User: The target is a bacterial YlxR domain-containing protein: MPSVITRTCCACGAKLPQAEMRRISTKNGGNPNIDSGRKGAGRGAYLCFDAACVSKALQRKSLERALKLQNPLSNEFKNALRNAQ

The starting antibody Fv is: VH: EVQLQESGPSLVKPSQTLSLTCSVTGDSITRRQWSWIRKFPGNKLEYMGYISAYLRTHYHPSLKSRISITRDTSKNQYYLQLNSVTTEDTATYYCARYPPLYWGQGTSVTVSS VL: DIVLTQSPATLSVTPGDSVSLSCRASQSVLDELHWYQQKSHESPRLLIKYASQRVSGIPSRFSGSGSGTDFTLSINSVETEDFGMYFCQQTIDSVLTFGGGTKLEIK

Backbone model:
């Protein structure tokens, strides 16, 4: 019987199927990456595709906290999140 | 590229429901967020709300009791329903892809007896 | 709600002048401030997204600056096609709001 893997959005707290969210990963708190294949090693966080969740995550530093990032998000990465819709 | 076209009545009586359709070409409404915005006489803009790819809706609090945004993916259309209209709902209504806003053509709606 | 205050309400200029339009937010919107142009009988057109990112196809005479609460749209050497309304808009809050607009008109 197939099961649906659910994850919690790091920005809004909703529990949704992981297919409805993007996975973002880091290696040792380094620069994060949008992990489209969900094959990335390292610490991962999940974020809804909804633009309001992207804005909330940036405002509240949700990814920095969830991934224990060493540095703030780069502008290049922020733009990638905004364009990945 | 993406084109949005509003359609619906240009005149609605007070207390009735305003129903508008946005027809989308050049993009799928199963992605991104799809908005309604209105411009009042005097050039004031109000963001009314949107529907997301996974049917999550966000409405302006002043409209929350009266507004509904829905979609039909088979027609690539989404809809505005605004209940219990008054003359203060007279405006040009726009559909728009969000984010950021990429606007449709606009349709003028007058609420009058 | 986040209030966006645009000034001036009207700006009368001669083609060739350089101008700056102001948008002030009632609280920080980070860089999530966008600028639109609306000419008579047209729908709004996106010019600048995320405070400073000019959209493809927008002439280089348009530029945006600012962060937090104070934002500026600059038009270097205004052309006759630039006259119309300009609106700012924030997307940091789920209740999206617009400024009241600045009318750019020929002197």
């Amino acid at each position: 019987m197939p099961s649906v893997i659910t994850r919690t959005c790091c920005a809004c707290g909703a529990k949704l199927p992981q297919a409805e969210m993007r996975r973002i990963s880091t290696k040792n708190g380094g620069n994060p990456n949008i992990d489209s294949g969900r094959k990335g090693a390292g610490r991962g966080a999940y974020l809804c595709f909804d633009a309001a969740c992207v804005s909330k995550a940036l405002q509240r530093k949700s990814l920095e906290r969830a991934l224990k990032l060493q540095n703030p998000l780069s502008n290049e990465f922020k733009n990638a999140l905004r364009n990945a819709q | 590229e993406v084109q949005l076209q509003e359609s619906g009545p240009s005149l609605v009586k007070p207390s009735q429901t305003l129903s508008l359709t946005c027809s989308v070409t050049g993009d799928s409404i199963t992605r991104r967020q799809w908005s309604w915005i209105r411009k009042f006489p005097g050039n004031k803009l109000e963001y009314m709300g949107y529907i997301s790819a996974y049917l999550r809706t966000h409405y302006h609090p002043s409209l929350k009791s009266r507004i509904s945004i829905t979609r039909d993916t088979s027609k690539n259309q989404y809809y505005l329903q605004l209940n219990s209209v008054t003359t203060e709902d007279t405006a040009t209504y726009y559909c728009a892809r969000y984010p950021p806003l990429y606007w449709g053509q606009g349709t003028s709606v007058t609420v009058s007896s | 709600d986040i209030v966006l205050t645009q000034s001036p309400a009207t700006l009368s200029v001669t083609p060739g002048d350089s101008v700056s339009l102001s948008c002030r937010a009632s609280q920080s919107v980070l860089d999530e401030l966008h600028w639109y142009q609306q000419k008579s009988h047209e729908s709004p057109r996106l010019l600048i997204k995320y405070a400073s990112q000019r959209v493809s196809g927008i002439p280089s005479r348009f530029s945006g600056s600012g962060s937090g609460t104070d934002f500026t749209l600059s038009i270097n050497s205004v052309e006759t096609e630039d006259f119309g309304m300009y609106f700012c808009q924030q997307t940091i809050d789920s209740v999206l709001t617009f400024g009241g607009g600045t009318k750019l008109e020929i002197k």

How does it sit?

Model: All structures and outcomes here are computed, not measured. Numbering is sequential along each chain; binder residues carry HC (heavy) or LC (light), and unlabelled ones are the target's.

HC Tyr54 rests against Glu20 and Phe49, HC Tyr50 and HC His58 hydrogen-bond to Asp50, and HC Gln33, HC Tyr98 and HC Pro99 surround Ala51. The light chain meets helical Ser55 and Gln59, while LC Asp31 and LC Glu32 form salt bridges with Arg82.

User: Up, down or flat: binding with aspartate in place of HC Gln33, phenylalanine in place of HC Tyr54, asparagine in place of HC Tyr98 and serine in place of LC Leu30?

Model: Predicted sharply down. The original residues touch Ala51, Phe49 and Gln59, but no reliable pose emerges to explain the loss.

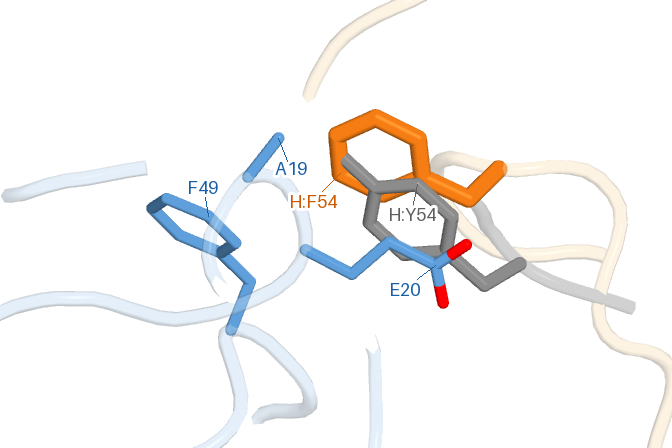
Phenylalanine in place of HC Tyr54, near Glu20 and Phe49 (old side chain gray, new orange, target blue). Here and below, any dashes link polar atoms that lie close in one sampled model; a bond that most other predictions lack is treated as absent in the text.

User: Which way with glutamate in place of HC Gln33, leucine in place of LC Ile92 and arginine in place of LC Ser94?

Model: Predicted down. LC Arg94 pairs with Asp50 but approaches positive Lys56, and HC Glu33 sits near negative Asp50. Repulsion may outweigh the new bridge.

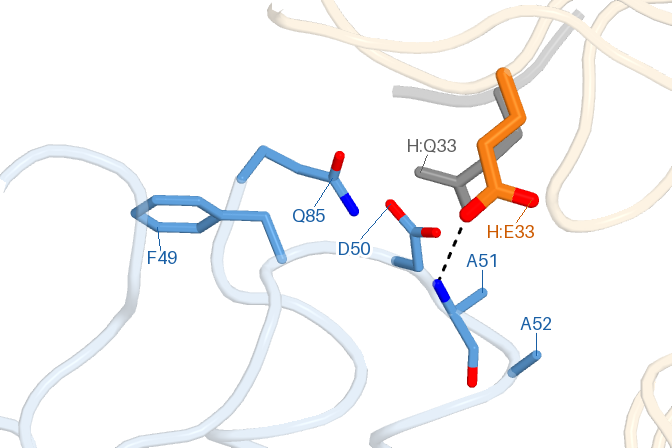
Glutamate in place of HC Gln33, near Asp50 and Ala51.

User: True or false: glutamate in place of HC Gln33, phenylalanine in place of HC Tyr54 and asparagine in place of HC Tyr98 cost binding.

Model: True, as modelled. HC Asn98 lacks the tyrosine's Ala51 contact. Asp50, again facing a like charge, loses two hydrogen bonds and gains one.

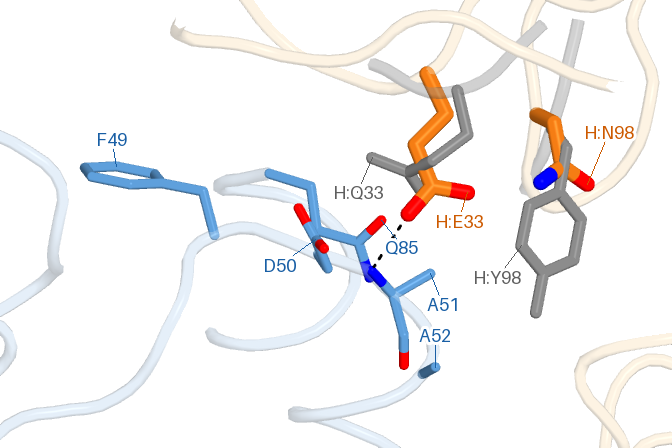
Glutamate in place of HC Gln33 and asparagine in place of HC Tyr98, near Asp50 and Ala51.

User: What do isoleucine in place of LC Val29, serine in place of LC Leu30 and leucine in place of LC Ile92 do to the complex?

Model: They strengthen it in the prediction, making this the current lead. LC Leu92 spans Ser55, Lys56 and Gln59, where isoleucine reached only Gln59. LC Ile29 and LC Ser30 just graze Gln59, which gains a hydrogen bond from the LC Ser28 backbone. A closer fit along the helix probably helps.

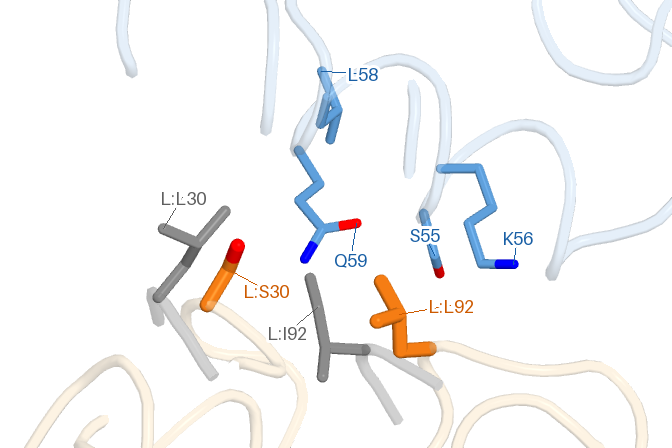
Leucine in place of LC Ile92 and serine in place of LC Leu30, near Ser55, Lys56 and Gln59.

User: Would glutamate in place of HC Gln33, phenylalanine in place of HC Tyr54, tyrosine in place of HC His58 and arginine in place of LC Ser94 impair recognition?

Model: No, predicted recognition stays about steady, so the current lead stands. The LC Arg94 bridge to Asp50 may offset the nearby glutamate and the lost HC His58 hydrogen bond.

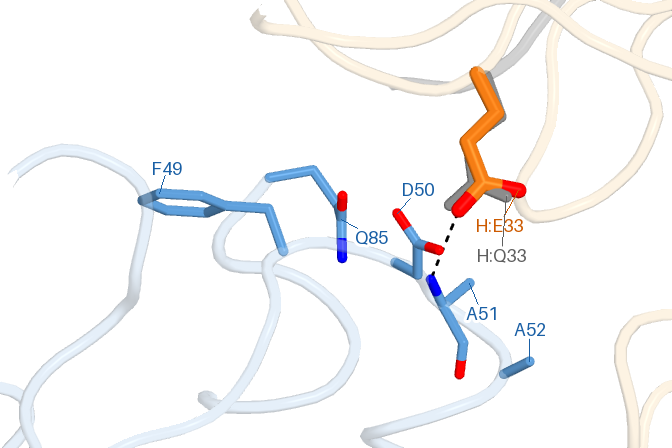
Glutamate in place of HC Gln33, near Phe49, Asp50 and Ala51.

User: How do asparagine in place of HC Arg56, proline in place of LC Thr91 and lysine in place of LC Asp93 compare with the current lead?

Model: Far behind in predicted binding, with no dependable pose. Losing the HC Arg56 bridge to Glu20, constraining the backbone that bonds to Ser55, or adding positive charge near Lys56 could each hurt.

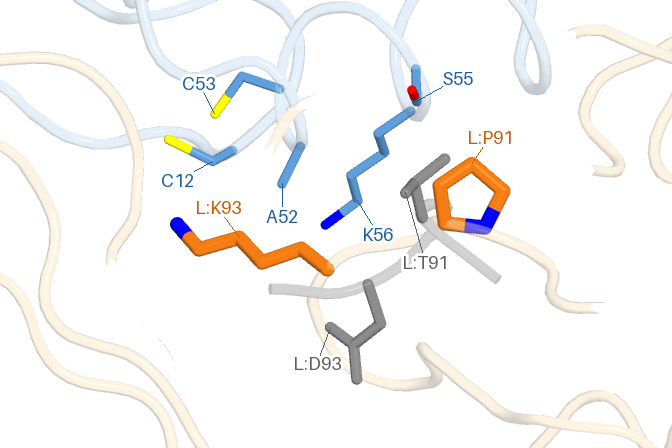
Lysine in place of LC Asp93 and proline in place of LC Thr91, near Ser55 and Lys56.

User: Up, down or flat: arginine in place of HC Ala53, phenylalanine in place of HC Tyr54, arginine in place of LC Ser94 and threonine in place of LC Val95?

Model: Predicted up; this becomes the current lead. HC Arg53 adds packing against Phe49, HC Phe54 retains the ring contacts, and LC Thr95 makes no lasting contact. LC Arg94 bridges to Asp50, now without a competing glutamate, which may matter.

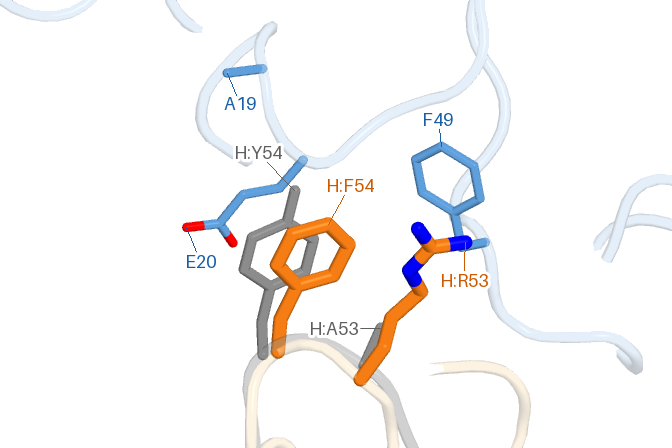
Phenylalanine in place of HC Tyr54 and arginine in place of HC Ala53, near Glu20 and Phe49.

User: Which way with leucine in place of HC Phe54, histidine in place of HC Tyr98, proline in place of LC Glu32 and tyrosine in place of LC Thr91?

Model: Predicted steeply down. HC His98 loses Ala51, and LC Pro32 forfeits the Ser55 hydrogen bond and Arg82 bridge. Yet HC Leu54 keeps its neighbours and LC Tyr91 adds some, so contacts explain this only partly.

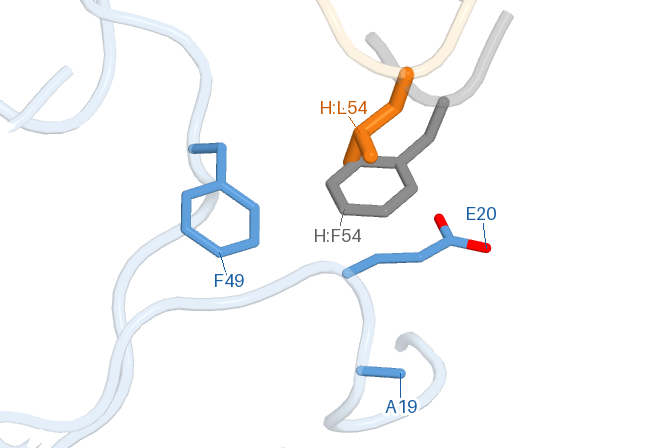
Leucine in place of HC Phe54, near Glu20 and Phe49.

User: True or false: glutamate in place of HC Arg56, threonine in place of LC Ser28 and tryptophan in place of LC Leu92 cost binding.

Model: True, heavily, by prediction. The pose is uncertain, but glutamate could repel Glu20, the arginine's partner, and tryptophan might crowd the helix.

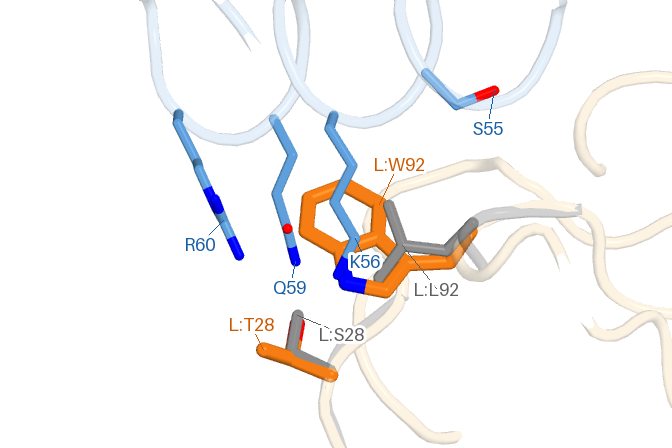
Tryptophan in place of LC Leu92 and threonine in place of LC Ser28, overlaid on the earlier pose near Lys56 and Gln59.

User: What do phenylalanine in place of HC Gln33, leucine in place of HC Pro99, glycine in place of LC Thr91 and serine in place of LC Arg94 do?

Model: They weaken the modelled complex. Hydrogen bonds from HC Gln33 to Ala51 and LC Thr91 to Ser55 vanish, HC Leu99 hardly reaches Ala51, and the Asp50 bridge becomes a hydrogen bond. Extra packing by HC Phe33 apparently cannot compensate.

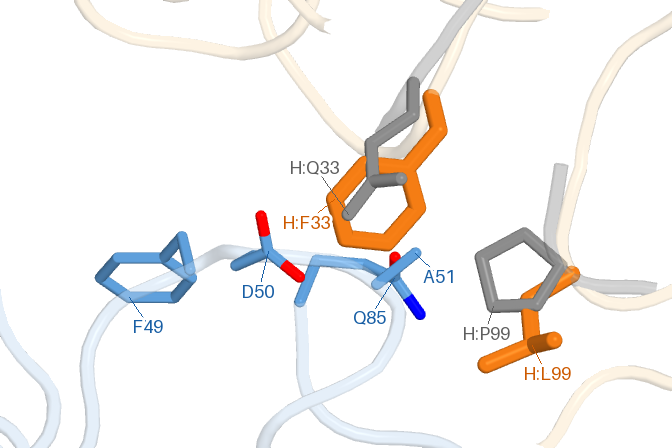
Phenylalanine in place of HC Gln33 and leucine in place of HC Pro99, near Phe49 and Ala51.

User: Would arginine in place of HC Ser52, valine in place of LC Glu32 and glycine in place of LC Thr91 impair recognition?

Model: No, predicted recognition improves, and this becomes the current lead. Where serine made no stable contact, HC Arg52 lies against Phe49 and bridges to Asp50. LC Val32 still touches Ser55, and LC Gly91 keeps the backbone bond to it. The new bridge, plus one between LC Asp93 and Lys56, plausibly outweighs losing glutamate's bridge to Arg82.

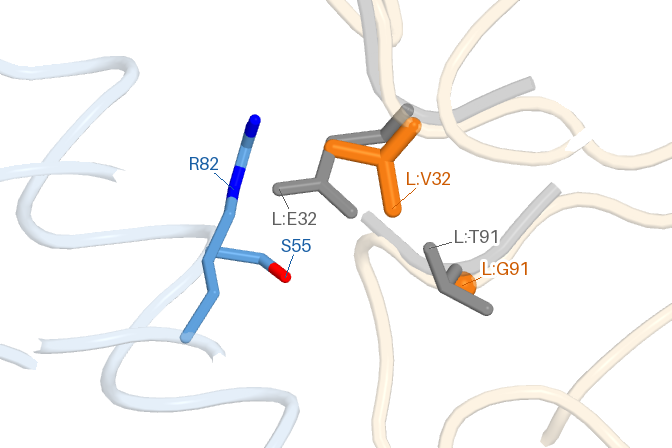
Valine in place of LC Glu32 and glycine in place of LC Thr91, near Ser55 and Arg82.

User: How do serine in place of HC Arg52, isoleucine in place of HC Phe54, threonine in place of HC Pro99 and valine in place of LC Ser30 compare?

Model: Far behind, as modelled. Both HC 52 and HC 54 stop packing against Phe49, and bridges to Asp50, Glu20 and Lys56 disappear, probably loosening the whole interface.

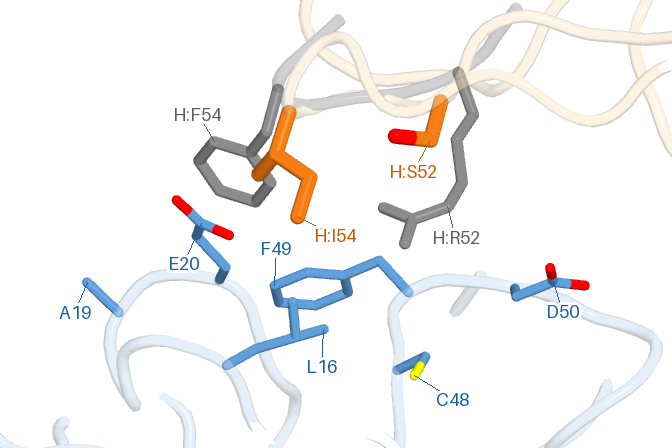
Isoleucine in place of HC Phe54 and serine in place of HC Arg52, near Glu20, Phe49 and Asp50.

User: Up, down or flat: isoleucine in place of HC Phe54, leucine in place of LC Ile29 and glycine in place of LC Arg94?

Model: Predicted far down. HC Ile54 again misses Phe49, and glycine cannot pair with Asp50; either could be responsible.

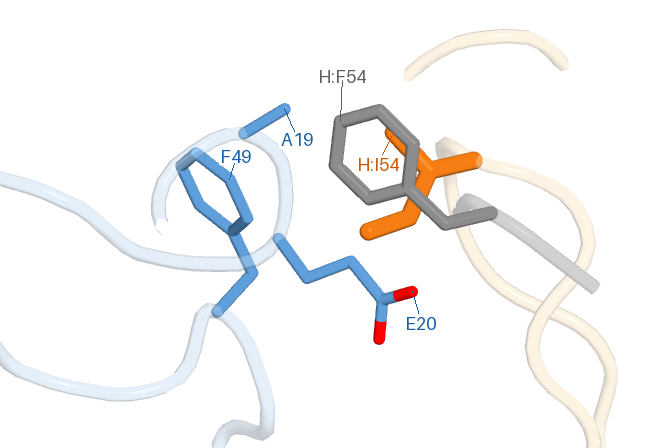
Isoleucine in place of HC Phe54, near Glu20 and Phe49.

User: Which way with histidine in place of HC Arg52, asparagine in place of LC Asp31 and glycine in place of LC Arg94?

Model: Predicted sharply down, without a trustworthy pose. Each mutation removes a charge paired with Asp50 or Arg82, a likely cause.

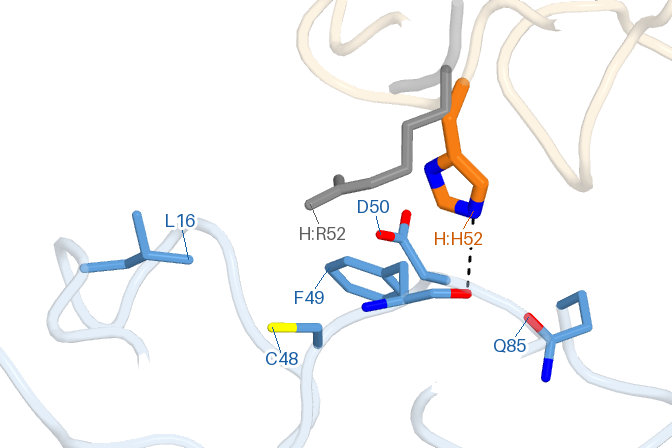
Histidine in place of HC Arg52, near Phe49 and Asp50.

User: True or false: aspartate in place of HC Tyr98, threonine in place of LC Asp31, alanine in place of LC Tyr50 and tyrosine in place of LC Gly91 cost binding.

Model: True, with a large predicted loss. Arg82 loses its salt bridge and aromatic neighbour, and Ala51 its tyrosine. LC Tyr91 packing against Ser55 seems poor compensation.

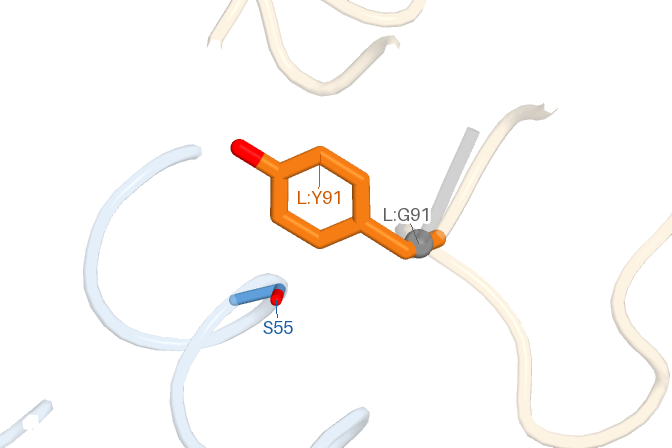
Tyrosine in place of LC Gly91, near Ser55.

User: Which design is best overall?

Model: The one from the step introducing HC Arg52, predicted to bind far better than the start: VH: EVQLQESGPSLVKPSQTLSLTCSVTGDSITRRQWSWIRKFPGNKLEYMGYIRRFLRTHYHPSLKSRISITRDTSKNQYYLQLNSVTTEDTATYYCARYPPLYWGQGTSVTVSS VL: DIVLTQSPATLSVTPGDSVSLSCRASQSISDVLHWYQQKSHESPRLLIKYASQRVSGIPSRFSGSGSGTDFTLSINSVETEDFGMYFCQQGLDRTLTFGGGTKLEIK

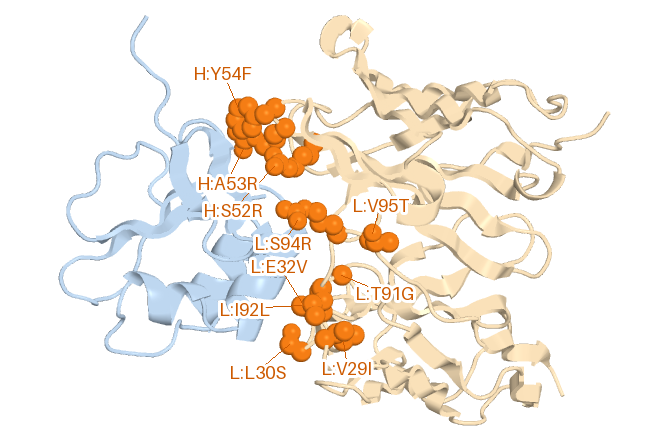
The final complex, target pale blue and binder pale orange, with changed side chains as orange spheres.

User: What does this target want?

Model: The predictions favor complementary charges: arginines at HC 52 and LC 94 for Asp50 and at HC 56 for Glu20, and aspartates at LC 31 for Arg82 and LC 93 for Lys56. They favor HC Arg53 and an aromatic HC 54 against Phe49; HC Gln33, HC Tyr98 and HC Pro99 around Ala51; LC Leu92 along the helix; and LC Tyr50 against Arg82.

They disfavor acids at HC 33, aliphatic residues at HC 54, tyrosine or proline at LC 91, and stripping those paired charges. Since mutations always come in groups, each preference remains an inference.